The target was a SnoaL-like domain-containing protein from Actinomycetes.

Target sequence: MTQSNDTLFREFVEAFNTKDADRLAPYLHPDVVFHAYGDERVRGLDAVLDVWRGVFGTFAEIRFATVHQAVDGDVVIAEQVHGLGLPGRPVASVMNMAIYEIRDGRIAAWRDYTNPQYASTLVSG

Starting nanobody (VHH), numbered sequentially along the chain: QLQLVESGGGLVQAGGSMRLSCAASRNIVTYFMGWHRQAPGKQRELVAKIQYDKTEFADSVKGRFTISRDNTKNTVYLQMNSLKVEDTAVYYCAALDIILLRRYWGQGTQVTVSS

All structures and outcomes here were computed rather than measured, with each effect judged by comparing the scores of predicted interfaces.

## Variant 1: Y52G + I99F

The first variant changed two nanobody loops. Y52 in CDR2 had rested against target G57, and I99 in CDR3 against target V123. With Y52G + I99F, the design was predicted to bind far better and became the incumbent, the base for further substitutions.

F99 spread across target L84, P116, A119, S120 and V123, while G52 only grazed the surface. Binder F32, D53 and L100 gained contacts with target V55, G57 and G38, respectively, and T30 lost target L86. The aromatic ring probably filled a largely nonpolar patch, and glycine may have let CDR2 settle closer, but their contributions could not be separated.

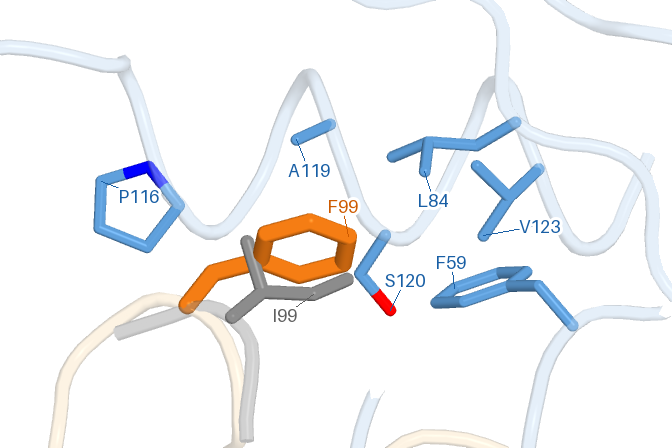
I99F, with the old side chain in gray, the new one in orange, and target F59, L84, P116, A119, S120 and V123 in blue. These views use one predicted model apiece and draw its polar contacts as dashes; the text counts only contacts that most of the models share.

## Variant 2: G52N

G52N put a side chain back where glycine had skimmed target G54, G57 and T58. The variant was inferior to the incumbent by the score.

Asparagine packed against target G57 and T58 and formed hydrogen bonds with G54 and T58. Those bonds may not have repaid the cost of burying a polar group or losing glycine's backbone freedom.

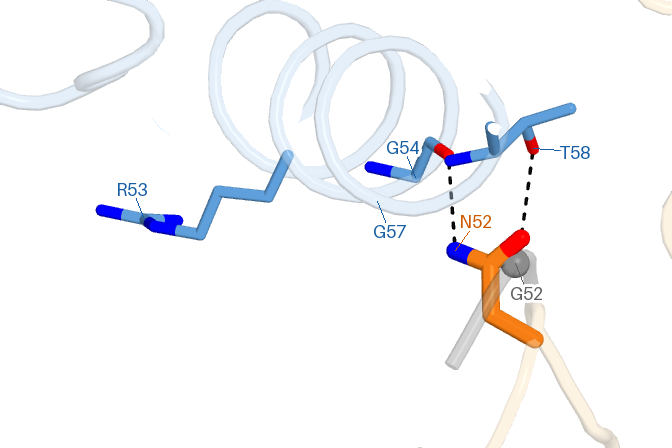
G52N beside target R53, G54, G57 and T58.

## Variant 3: L101F

In CDR3, L101 lay against target F34 and A36. Enlarging it with L101F was predicted to be tolerated without benefit, so leucine stayed.

The ring kept both partners and reached target V42 and V51, while its backbone hydrogen-bonded to that of E40. Either hydrophobic side chain apparently covered this patch adequately.

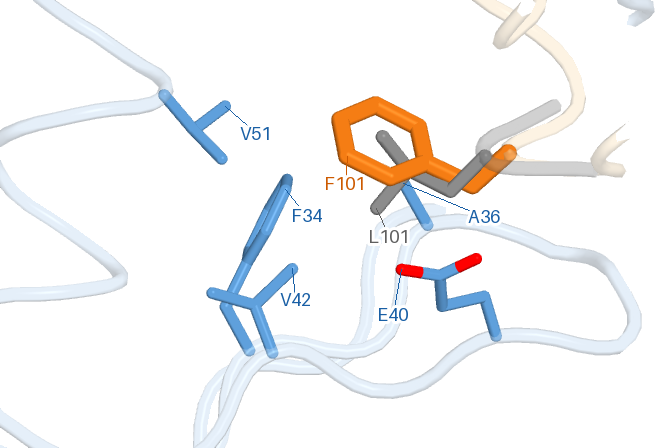
L101F among target F34, A36, E40, V42 and V51.

## Variant 4: R103Y

R103Y replaced a CDR3 arginine that formed a salt bridge with target E40. Predicted binding was essentially unchanged, and the incumbent stood.

Tyrosine packed against E40 instead, suggesting that a large neutral side chain could stand in for the charge pair.

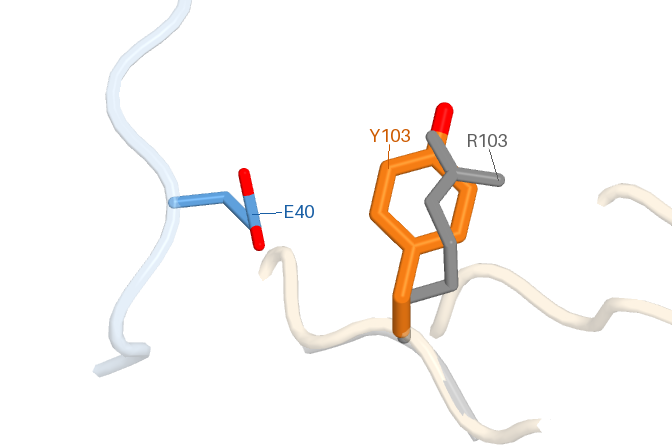
R103Y next to target E40.

## Variant 5: I98V

I98V trimmed one carbon from a CDR3 residue that made only glancing contact with target T58. It was predicted to be severely damaging.

Valine had no persistent target contact, and binder D53 stopped packing against target G57. The direct contacts hardly explained so large an effect. Isoleucine may have helped hold the binding loops in shape.

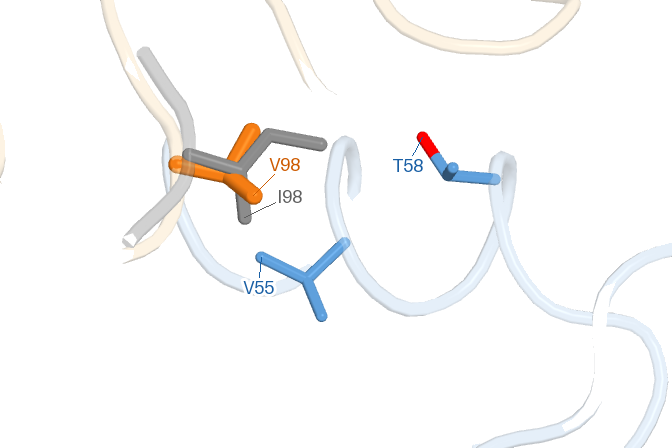
I98V near target V55 and T58.

## Variant 6: L100I + L101D

L100I + L101D altered adjacent CDR3 leucines. L100 had touched target Y37, G38 and P116, with a backbone hydrogen bond to G38, while L101 covered target F34 and A36. The pair was predicted to bind far worse.

The loop changed partners: I100 moved to target A36, E40 and V51, and D101 to target P116 and the D39 backbone. Binder F99 lost target V123, and R102 lost its salt bridge to target D39. Aspartate plausibly suited the hydrophobic patch poorly, though branching at position 100 could also have disturbed the loop.

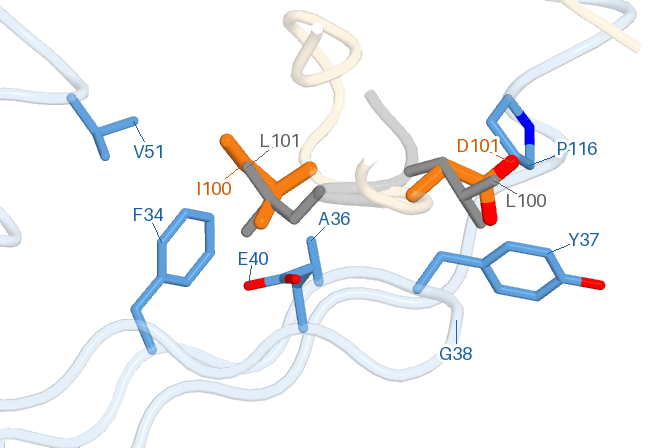
L100I + L101D with target F34, A36, Y37, G38, E40, V51 and P116.

## Variant 7: K49R

K49 in CDR2 paired with the negative charge of target D50. K49R came out about level by the score and was not carried forward.

Arginine made the same salt bridge, so either positive side chain seemed to serve.

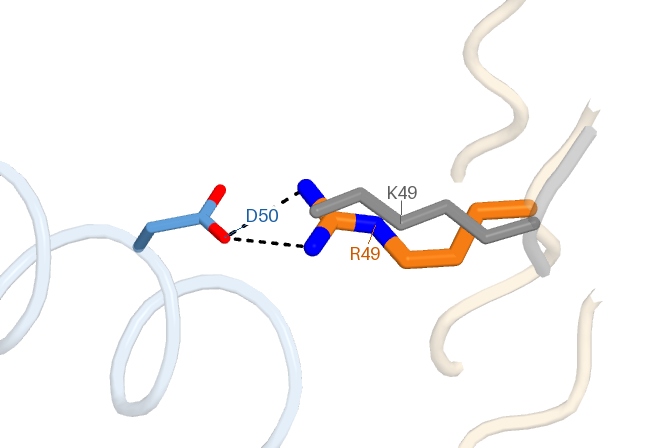
K49R beside target D50.

## Variant 8: D53Q

D53Q lengthened and neutralized a CDR2 residue that met target G57 through packing and a backbone hydrogen bond. This variant was predicted to bind worse.

Glutamine only brushed G57, binder K54 ended up near the like charge of target R53, and binder L100 lost target Y37. The short, acidic aspartate may have supported a turn that presented the backbone to the target.

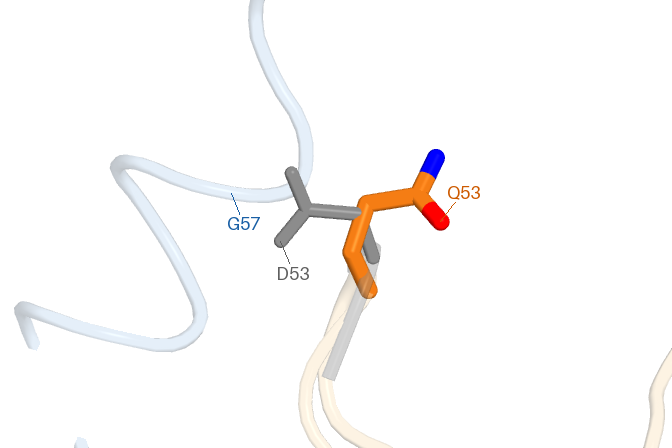
D53Q next to target G57.

## Variant 9: D53N + F99I

D53N + F99I changed the same aspartate at target G57 and removed the ring spanning target L84, P116, A119, S120 and V123. By the score, the result was far inferior.

N53 had no lasting contact, and I99 held only A119 and V123 of that patch. Binder K54 again approached target R53, and L100 lost its packing with target G38, although T30 regained target L86. Poorer coverage at position 99 was a likely cost, but the CDR2 change could have contributed too.

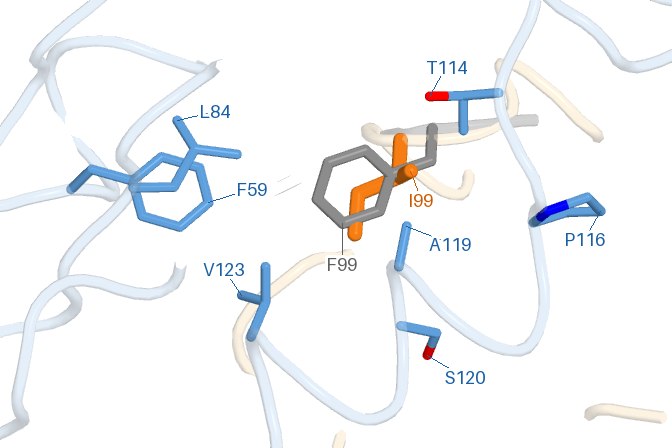
F99I amid target F59, L84, T114, P116, A119, S120 and V123.

## Variant 10: F99V + L100M

F99 occupied the patch around target P116 and V123, and L100 lay along target Y37, G38 and P116. Replacing both through F99V + L100M was predicted to be highly damaging.

The nanobody could no longer be placed reliably, leaving no new contacts to interpret. Valine was probably too small to replace the ring, although methionine's part remained unknown.

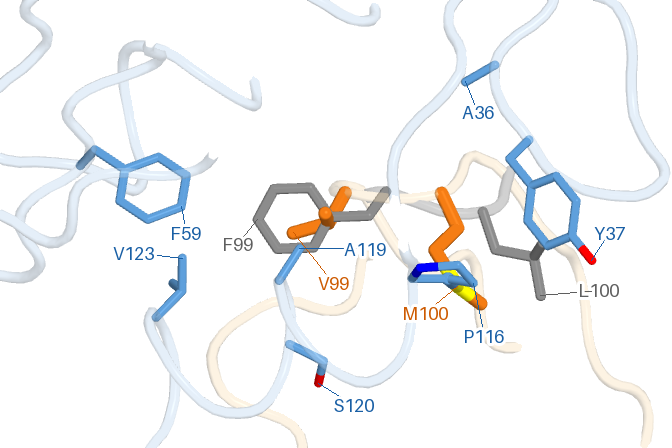
F99V + L100M with target residues including Y37, F59, P116 and V123.

## Variant 11: T30Y + R102I

T30 in CDR1 lightly touched target F59, S120, V123 and S124, while R102 in CDR3 formed a salt bridge with target D39. With T30Y + R102I, the nanobody was predicted to bind worse.

Y30 settled against target S120, and I102 against target G38, with the salt bridge gone. Binder L100 lost its packing with G38, while L101 gained target H35. Either the added bulk in CDR1 or the altered CDR3 packing might have been responsible.

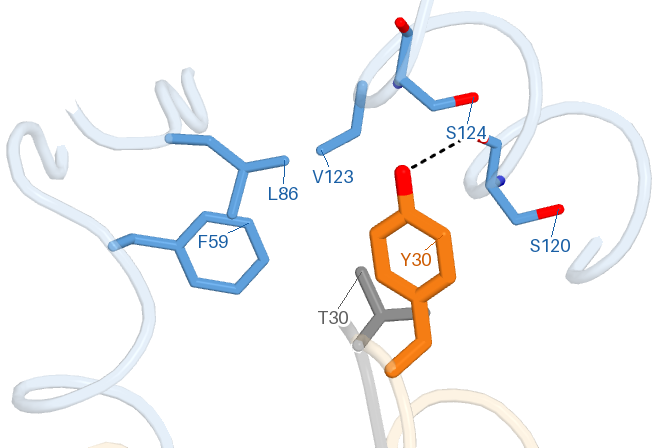
T30Y near target F59, L86, S120, V123 and S124.

## Variant 12: F32S

F32S exchanged a CDR1 ring lying across target V51, G54 and V55 for a small polar side chain. Predicted binding became far worse.

No dependable binding arrangement emerged. A glycine in a helix, such as target G54, leaves a shallow hollow that a flat ring can cover, and serine probably could neither fill it nor engage the flanking valines.

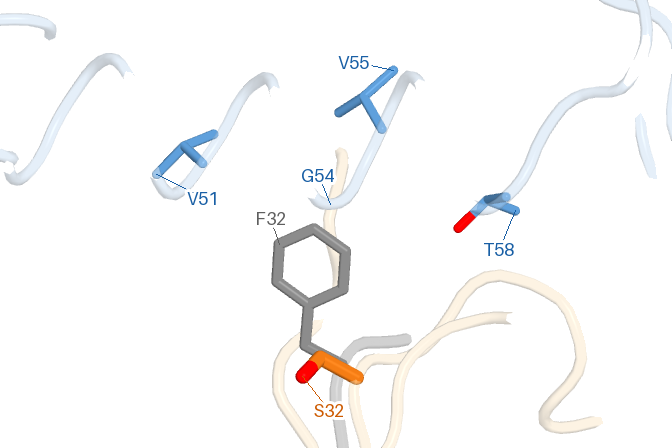
F32S beside target V51, G54, V55 and T58.

## Variant 13: F32A + Q51N

F32A + Q51N replaced the same ring with alanine and shortened a CDR2 glutamine that grazed target D50 and G54. The combination was far inferior by the score.

Again, the nanobody's position was uncertain. Q51N could not be cleared of blame, but the result fitted the idea that position 32 needed bulk as well as nonpolar character.

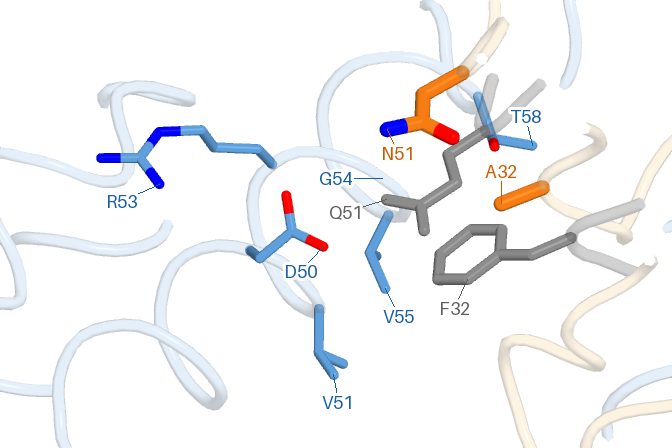
F32A + Q51N with target D50, V51, R53, G54, V55 and T58.

## Variant 14: R103N

R103N put a short amide in place of the arginine paired with target E40. The substitution was predicted to be damaging.

Asparagine scarcely reached E40. Since neutral tyrosine had been tolerated here, lost reach and packing made a better explanation than lost charge alone.

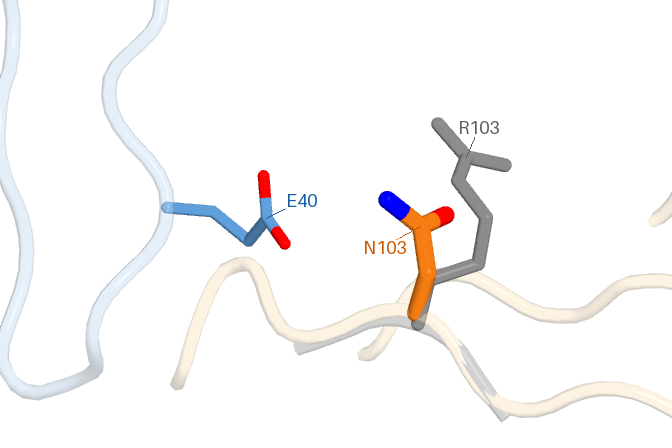
R103N next to target E40.

## Variant 15: I98R

I98R introduced a long, charged side chain where isoleucine had just brushed target T58. The variant was predicted to bind far worse.

The modelled complex was too uncertain to give contacts. Together with the valine result, this hinted at a snug nonpolar space, sensitive to the size and chemistry of its occupant.

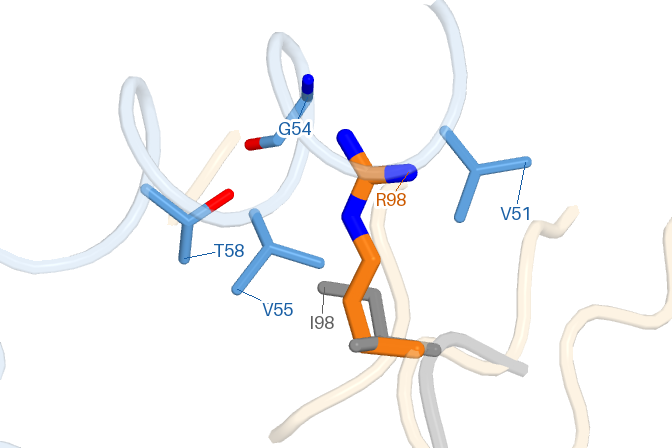
I98R near target V51, G54, V55 and T58.

## Variant 16: L100E

L100E placed an acid where leucine had packed against target Y37, G38 and P116 and hydrogen-bonded to the G38 backbone. It was predicted to be advantageous, and this variant became the incumbent.

E100 made backbone-to-backbone hydrogen bonds with both Y37 and G38 while still packing against Y37 and P116. Binder L101 gained target H35, although R102 gave up its salt bridge to target D39. Glutamate formed no salt bridge itself, so the benefit may have come from better alignment of CDR3 with the target loop.

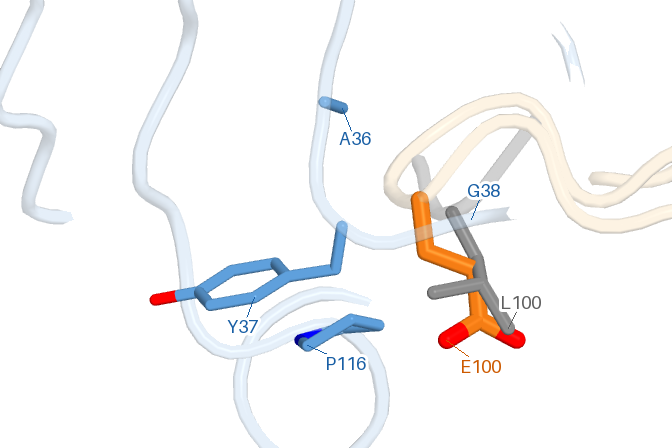
L100E alongside target A36, Y37, G38 and P116.

## Variant 17: K54R + E100D

K54 in CDR2 leaned on target R53, and the new E100 engaged target Y37, G38 and P116. The charge-preserving pair K54R + E100D was predicted to be tolerated, with no clear gain, and the incumbent remained.

R54 formed a salt bridge with target D50 but sat against the positive R53. D100 kept its packing and the G38 hydrogen bond while losing the one to Y37, and binder L101 lost its H35 contact and E40 backbone bond on the target. Gains and losses may have cancelled, or each may have been small.

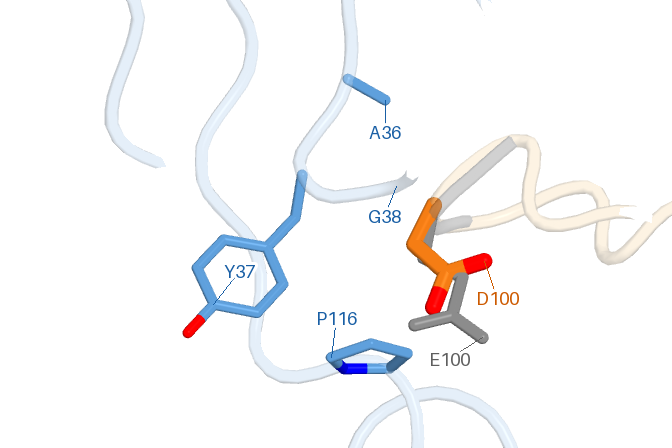
E100D alongside target A36, Y37, G38 and P116.

## Variant 18: I98F

In the incumbent, I98 now rested against target F59. I98F, which offered a larger hydrophobic side chain, was inferior by the score.

The ring found no consistent target partner. With valine and arginine also disfavored, isoleucine's particular shape seemed to matter beyond its hydrophobicity.

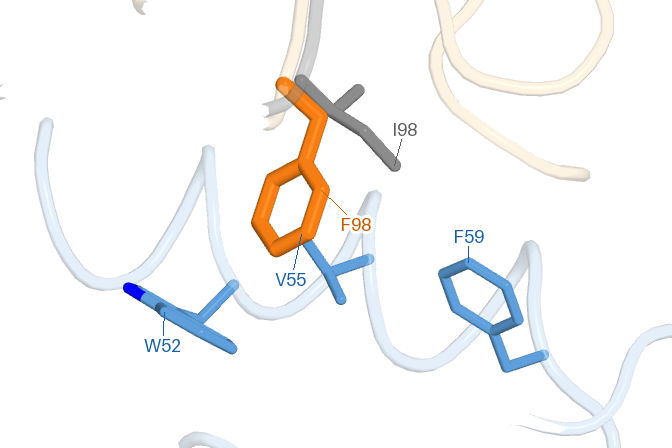
I98F near target W52, V55 and F59.

## Variant 19: V29I

V29I added one carbon to a CDR1 residue touching target L86. It was predicted to be neutral, and valine was retained.

Isoleucine met the same partner, so the extra carbon apparently added little useful packing.

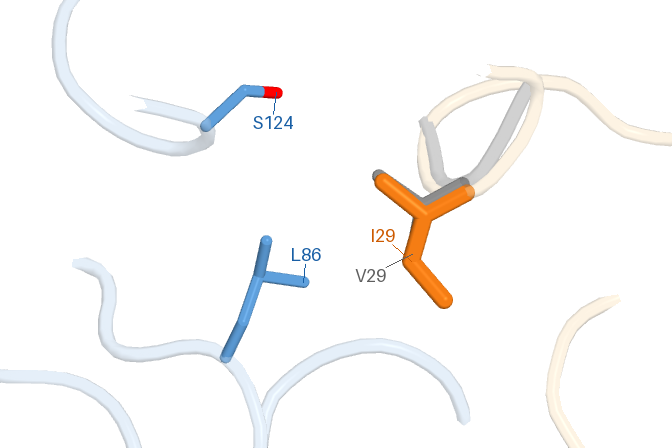
V29I beside target L86 and S124.

## The final design

The best design overall was variant 16, carrying Y52G + I99F + L100E. It was predicted to bind far better than the starting nanobody, and its interface was modelled with confidence.

Final sequence: QLQLVESGGGLVQAGGSMRLSCAASRNIVTYFMGWHRQAPGKQRELVAKIQGDKTEFADSVKGRFTISRDNTKNTVYLQMNSLKVEDTAVYYCAALDIFELRRYWGQGTQVTVSS

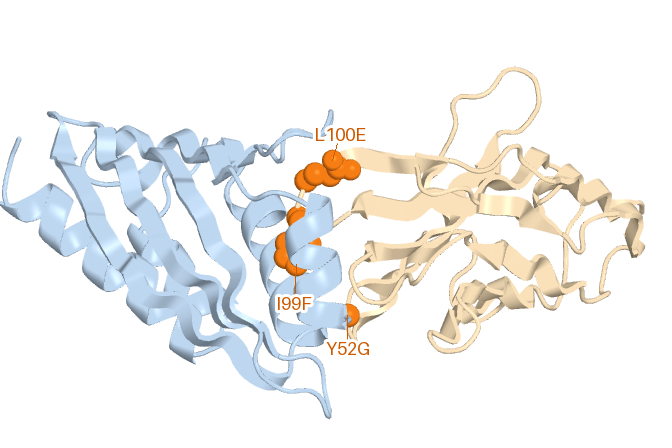
The final complex, with the target in pale blue, the nanobody in pale orange and the side chains that differ from the start as orange spheres.

## What this target wants from a binder

The predictions favored two aromatic anchors on the binder: F32 across target V51, G54 and V55, and F99 on the patch formed by target L84, P116, A119, S120 and V123. Every variant that removed either was predicted to bind far worse, though only F32 was changed alone. Position 98 favored isoleucine over smaller, aromatic or charged replacements, despite its sparse contacts.

Along target F34 to E40, the preferred CDR3 combined backbone hydrogen bonds with glutamate at 100, leucine or phenylalanine at 101, and a side chain at 103 long enough to reach E40, such as arginine or tyrosine. Aspartate at 100 was also tolerated alongside K54R. In CDR2, the predictions favored glycine at 52 and aspartate at 53 near target G57, and accepted lysine or arginine at 49 opposite target D50.

The changes to avoid, by these predictions, were shrinking the anchors, reshaping I98, shortening residue 103, placing amides at 52 or 53, and probably putting an acid at 101. Extra contacts alone did not ensure better predicted binding.